# A helical minibinder on a TIR domain-containing protein

Our starting point was a minibinder of 63 residues, folded into three helices and set against a TIR domain-containing protein from Chloroflexota.

Target sequence: MGMTSVSVFISYHTETGIDYARECQRVFSEAGHSAWMWDSDRTPGALIGDEIAEKIQHCDFSLYLATCEEVELRRNGQPWERNMAWGENKVIWTLTLDSAFVLPLLGKYNYDVVSAETVAAKCREIADQLRTTMSIEKPVARPS

Starting binder: SLSDEEIIAEIDRLADEIVEKGLLVPEALERFFERLAREHGEPDVNFIARQLIFALIRARRRR

Folding the sequences together gives this model.
Amino acid sequence: MGMTSVSVFISYHTETGIDYARECQRVFSEAGHSAWMWDSDRTPGALIGDEIAEKIQHCDFSLYLATCEEVELRRNGQPWERNMAWGENKVIWTLTLDSAFVLPLLGKYNYDVVSAETVAAKCREIADQLRTTMSIEKPVARPS
Amino acid sequence: SLSDEEIIAEIDRLADEIVEKGLLVPEALERFFERLAREHGEPDVNFIARQLIFALIRARRRR
Repeated sequence: MGMTSVSVFISYHTETGIDYARECQRVFSEAGHSAWMWDSDRTPGALIGDEIAEKIQHCDFSLYLATCEEVELRRNGQPWERNMAWGENKVIWTLTLDSAFVLPLLGKYNYDVVSAETVAAKCREIADQLRTTMSIEKPVARPS
Repeated sequence: SLSDEEIIAEIDRLADEIVEKGLLVPEALERFFERLAREHGEPDVNFIARQLIFALIRARRRR
């Protein structure tokens, strides 16, 4: 137990992405992983920035839900969360509604385009790949 | 050109180097893409990045 379970930080814009975040959290949880999202898992009374920073620091990777352009978003912590994940040297896996939403550098190389109809299946695919990869320790040839 | 298995082995070595030396993932990945492109043709960047997530999790847990 534990060695095949991963911890995911879900980054999302509440007004446009909370339903996607809930669906992703449900799928990862059903697969035996830990997936933290602010709206359902926050600690009452905790300082928001401190709790989010702590969850990013301890996650295995960040799932970034790009459901809108970041420009001109009110109440959107995603830019700060992305920069924190980068500062903690975390890889970001992006699920986007449109490839044009994917920003350079932090999400450029690992994204999938999803819709309301496909996001759960994509999360299942990711969760299954994580379970499989974490269950199999590949022998690494070592020079003798 | 490299098989998927050979690419994954290279990615595992990259992940170990990142963890051992404290490298920045975006910079290390960009250099890896440049080397692959030079030596083996344009790489599948999404495949490589996804495999690196898995390799980093494994490498960090081995420490």

Helix 3 made most of the contacts. Its I53, F54 and I57 covered a largely hydrophobic target patch that included F61, V91, W93, L130 and M134. On either side, binder R50 and R61 formed salt bridges with target D112 and D60. Helix 2 rested against target W86 and Y109, while the backbone around its start hydrogen-bonded to target N89.

All structures were predicted, and each mutation's effect came from computed interface scoring, with no experiments. Every variant was built on and compared with the best design so far, the reference. Mutations always name binder residues.

## 1. I53R and L56W

The first variant, I53R with L56W, scored below the starting design and was dropped. On helix 3, I53 had touched target F61, V91 and W93, and L56 had also met V91. The variant could not be placed reliably. A charge on that nonpolar patch was a plausible cause, as was the bulkier tryptophan.

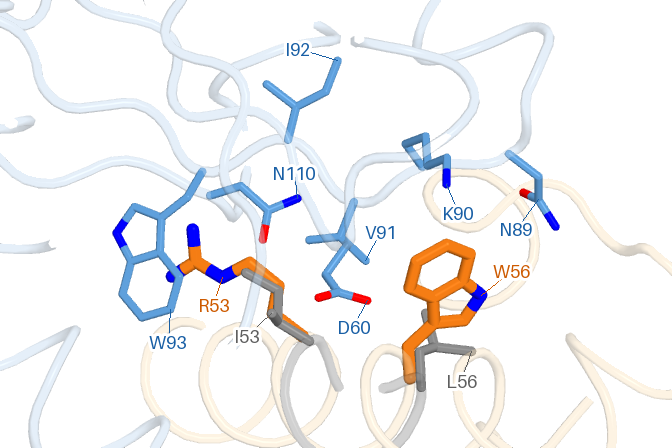
I53R and L56W near target V91 and W93, with old side chains gray, new ones orange and target residues blue. Only one of the repeated predictions is pictured each time, with dashes for its possible hydrogen bonds; some don't hold up in repeat predictions, and the text doesn't count them.

## 2. F54M

F54M scored about level with the reference, so phenylalanine stayed. Its ring had reached target W93, Q129, L130 and T133, whereas methionine kept only L130 and T133. Elsewhere, binder R50 gained a salt bridge to target E125, and binder A49 lost target Y109. A flexible hydrophobic chain apparently sufficed.

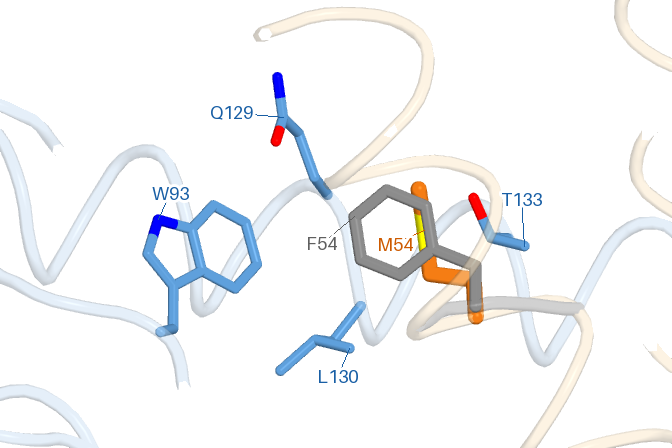
F54M beside target W93, Q129, L130 and T133.

## 3. P26K

With P26K, the design scored above the reference and replaced it. Early in helix 2, lysine lay against target W86, as proline had. Binder N46 also gained a hydrogen bond to the backbone of target Y111, though the local contacts offered no clear explanation.

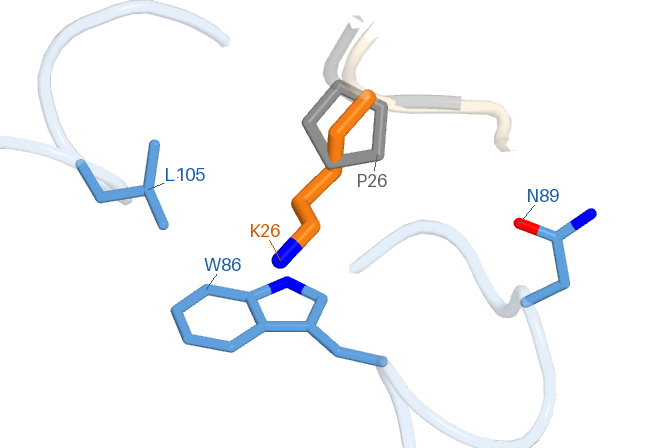
P26K with target W86, N89 and L105.

## 4. R61V

R61V scored below the reference and was set aside. Near the end of helix 3, arginine had paired with target D60 and hydrogen-bonded to the backbone of target M3 and S5. Valine retained only the contact with target M134, and binder R60 lost its hydrogen bond to target N89. Losing this polar network probably explained the drop.

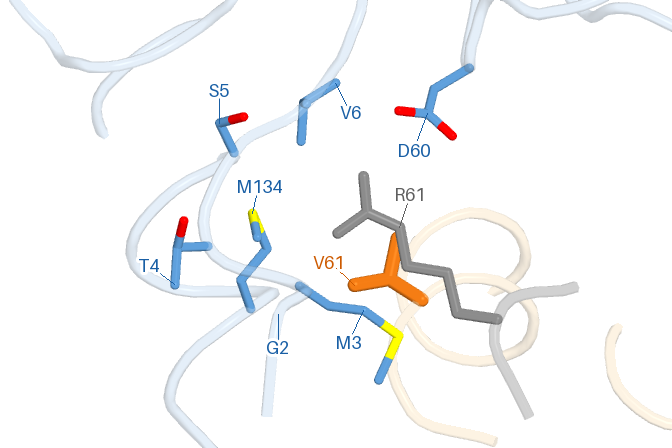
R61V among target M3, S5, D60 and M134.

## 5. K26I

K26I left the score essentially unchanged, and lysine remained. Isoleucine traded target W86 for L105 and Y109, which suggested that this position needed no positive charge.

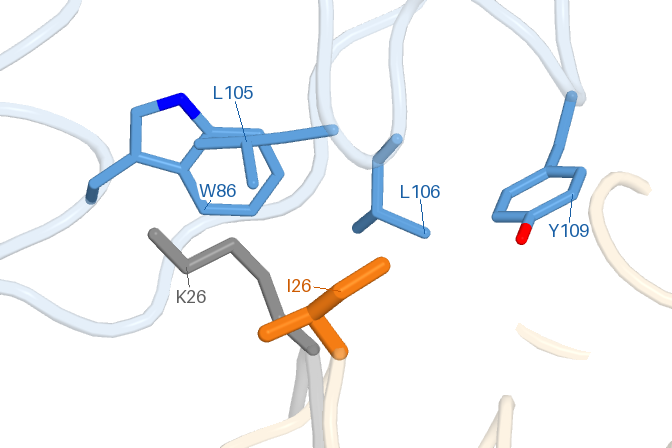
K26I near target W86, L105 and Y109.

## 6. I8T, A49S and R50K

Together, I8T, A49S and R50K scored above the reference, and all were carried forward. Serine kept alanine's contacts with target Y109 and N110 and added a hydrogen bond to the Y109 backbone. Lysine preserved the contact with target W93 and the salt bridge to D112, resting against N110 where arginine had hydrogen-bonded. In helix 1, threonine gave up isoleucine's contact with target P139. The serine hydroxyl may have helped, but no mutation was tested alone.

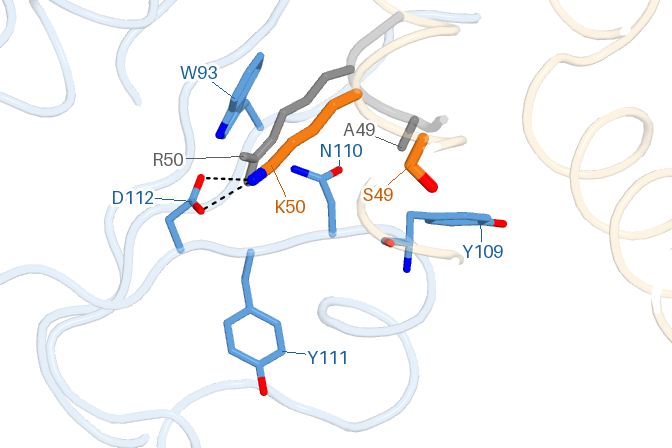
R50K and A49S facing target W93, Y109, N110 and D112.

## 7. F33L and K50E

The pair F33L and K50E scored far below the reference and was rejected. Glutamate still touched target W93 and N110, but put a negative charge beside D112 in place of a salt bridge. On helix 2, F33 had leaned on target Y109, whereas leucine only grazed K108. Repulsion seemed a likely cause, perhaps compounded by the lost aromatic contact.

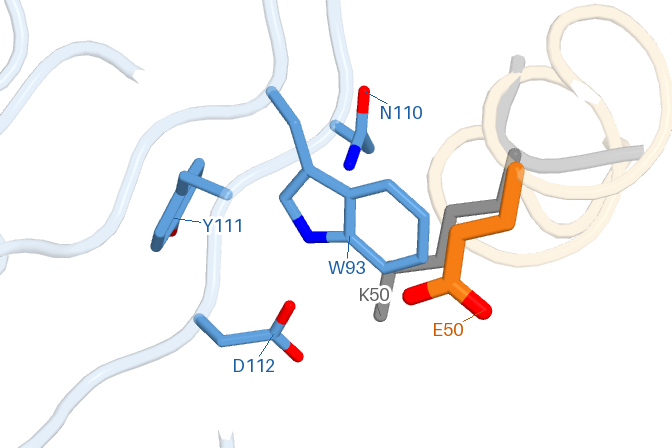
K50E next to target W93, N110 and D112.

## 8. N46L and I53E

Combining N46L with I53E put the score far below the reference, which stood. Binder N46 had contacted target N110, and I53 had covered target V91 and W93. No dependable arrangement emerged for the variant. Burying a carboxylate is costly, so I53E was a natural suspect, although N46L could also have contributed.

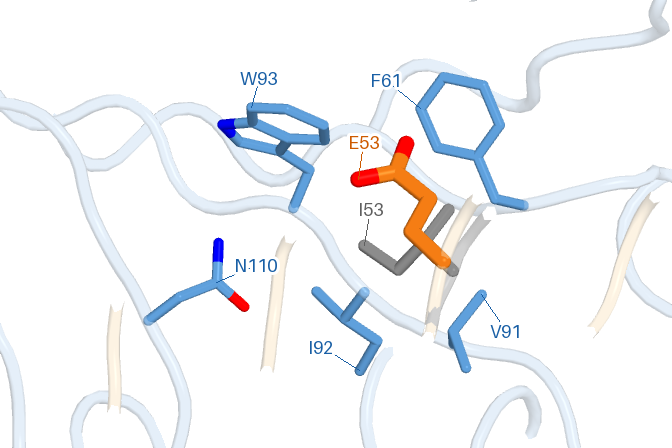
I53E near target F61, V91 and W93, with the variant laid onto the earlier design's pose.

## 9. L24I, F54H and L56D

A variant carrying L24I, F54H and L56D scored far below the reference and was discarded. L24, in the loop before helix 2, had only brushed target N89, as L56 had V91. F54 had been well seated against target W93, Q129, L130 and T133. The new placement was uncertain, but making the hydrophobic face of helix 3 more polar may have been responsible.

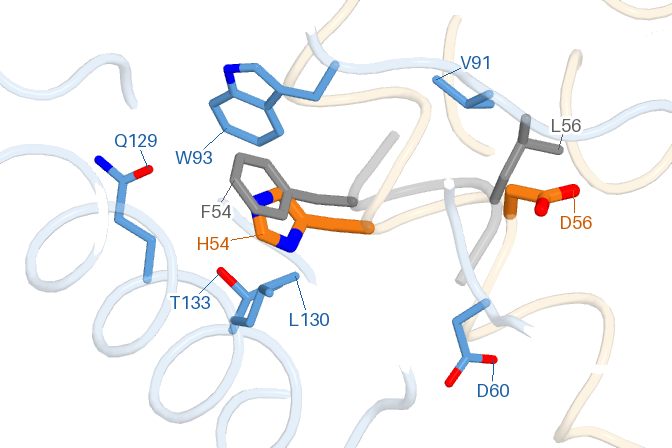
F54H and L56D with target V91, W93, L130 and T133.

## 10. I57W

I57W alone scored far below the reference, so isoleucine was retained. It had fitted against target D60 and M134, and with tryptophan the binder found no convincing position. The large indole probably needed more room than this site offered.

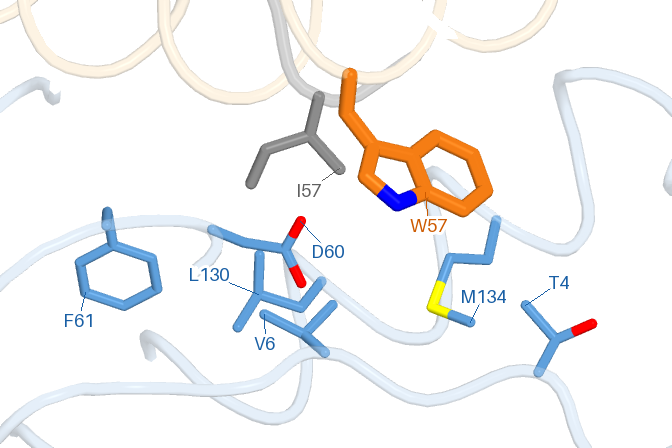
I57W among target V6, D60, F61 and M134.

## 11. L24D and E30D

L24D with E30D scored above the reference and took its place. Position 24 still made only glancing contact with target N89. On helix 2, D30 kept glutamate's hydrogen bond to target Y109 and added a salt bridge to K108. The shorter acid may have positioned its charge better, though its share of the gain was not isolated.

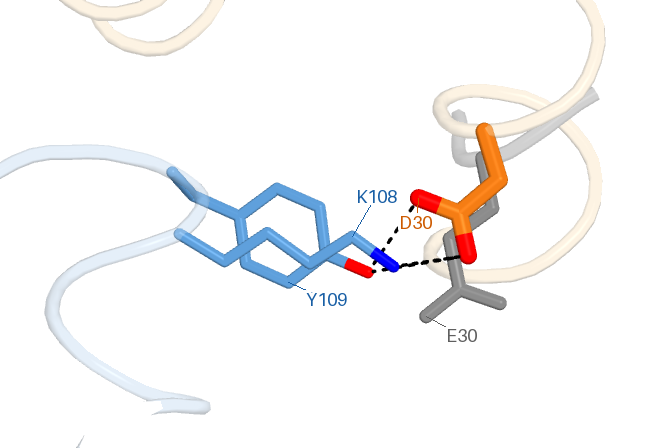
E30D beside target K108 and Y109.

## 12. I11V and Q51A

Next came I11V and Q51A, which scored above the reference and were both kept. Neither position, in helices 1 and 3 respectively, touched the target consistently before or after, and binder V45 lost its contact with target Y109. The contacts did not explain this gain.

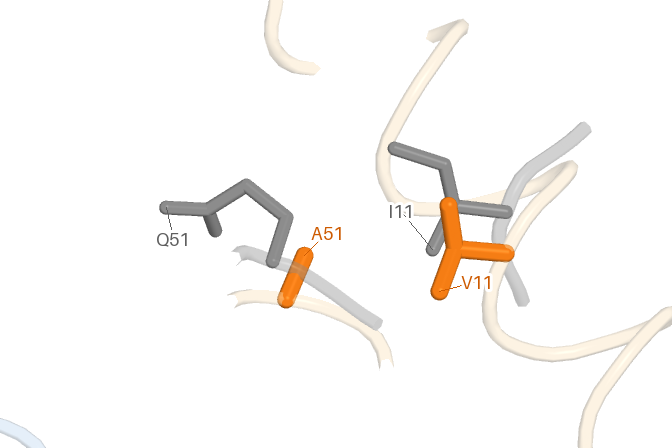
I11V and Q51A, with no target residue close enough to be drawn.

## 13. K50M

The single mutation K50M scored far below the reference and was not adopted. Lysine had lain along target W93 and N110 while pairing with D112; with methionine, the complex could not be modelled with confidence. Since methionine is similar in size but neutral, the result pointed to a need for positive charge.

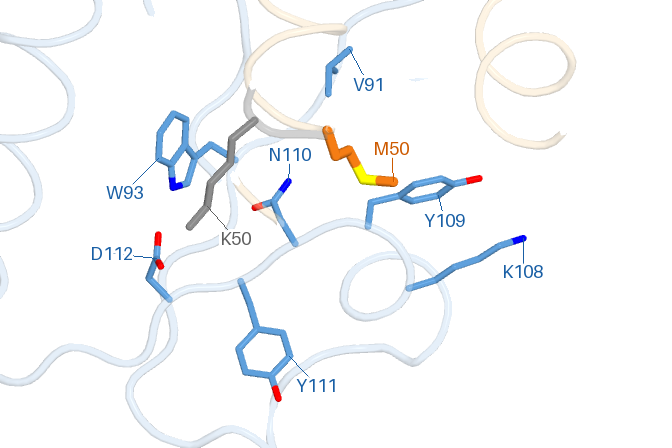
K50M near target W93, N110 and D112, with the variant superimposed on the earlier design's pose.

## 14. N46F and K50Y

With N46F and K50Y, the score fell far below the reference, and neither was kept. Both original residues had touched target N110, and lysine had also engaged W93 and D112. The variant lacked a trustworthy placement. Tyrosine could not supply the salt bridge, and either ring may have crowded the site.

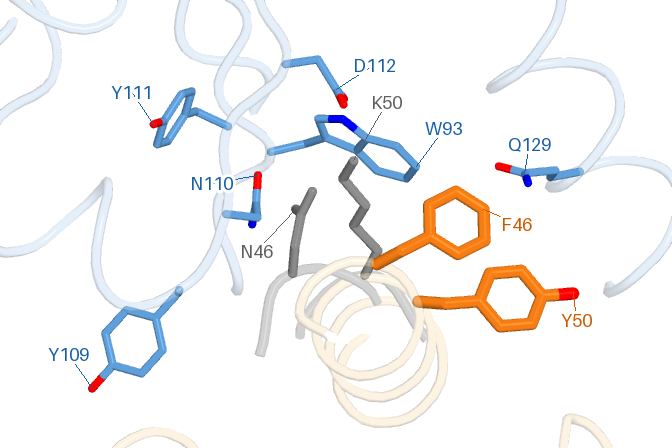
K50Y and N46F by target W93, N110 and D112, with the variant overlaid on the earlier design's pose.

## 15. K50W, I53T and F54N

K50W, I53T and F54N together scored far below the reference, leaving it in place. The original trio had spanned target D112 and the patch around F61, V91, W93 and L130. No reliable complex was predicted, plausibly because the charge and much of the hydrophobic fit disappeared at once.

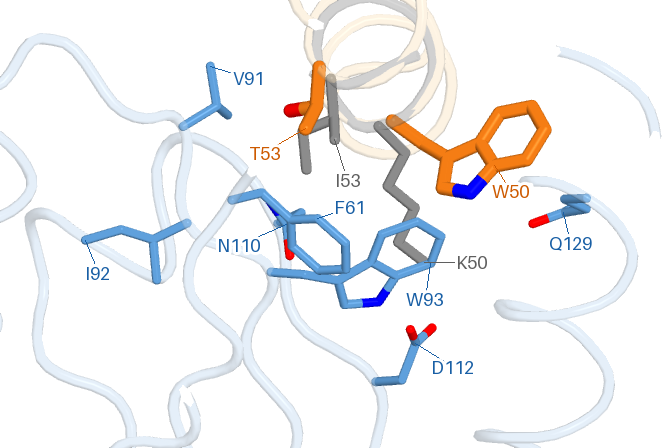
K50W and I53T near target F61, V91, W93 and D112, with the variant set onto the earlier design's pose.

## 16. N46Y

N46Y scored far below the reference, and asparagine stayed. It had nestled against target N110, while the tyrosine variant had no well-defined position. Leucine and phenylalanine had also appeared here in low-scoring combinations, consistent with limited room for larger, more hydrophobic side chains.

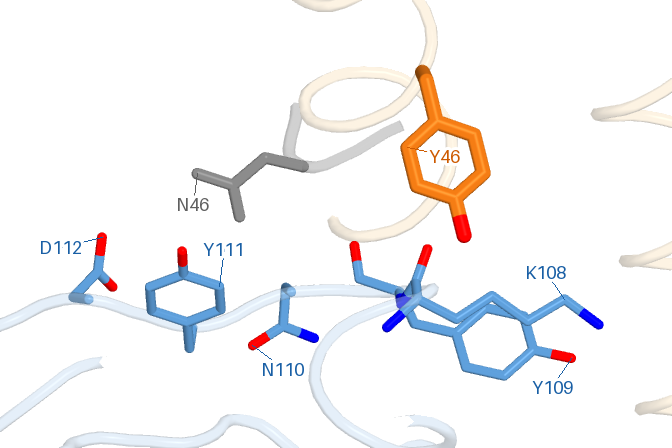
N46Y beside target Y109, N110 and Y111, with the variant laid onto the earlier design's pose.

## What this target wants from a binder

The best design was variant 12, which scored far above the start and had a confidently predicted interface. It carried I8T, I11V, L24D, P26K, E30D, A49S, R50K and Q51A.

Final binder: SLSDEEITAEVDRLADEIVEKGLDVKEALDRFFERLAREHGEPDVNFISKALIFALIRARRRR

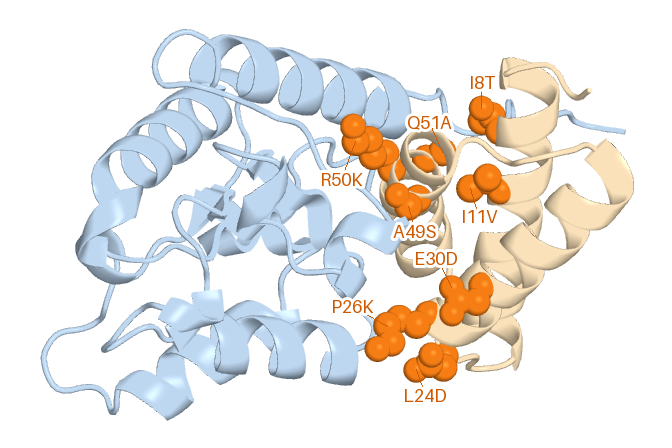
The whole final complex, with the target pale blue, the binder pale orange and side chains that differ from the start as orange spheres.

The predictions favored a hydrophobic center on helix 3, with binder I53, F54 and I57 covering the target surface from V91 and W93 to M134. Methionine was tolerated at 54. They also favored positive charges flanking that center: lysine or arginine at 50 for target D112, and arginine at 61 for target D60 and the nearby backbone.

Around target K108, Y109 and N110, the preferred design used compact polar residues, N46, S49 and D30, alongside nonpolar L29 and F33. Binder position 26 accepted lysine or isoleucine.

The clearest things to avoid, judging from single mutations, were large rings at 46 or 57 and nonpolar replacements for the charges at 50 or 61. Combined mutations also argued, less directly, against an acid at 50 and against polar or charged residues at 53 and 54.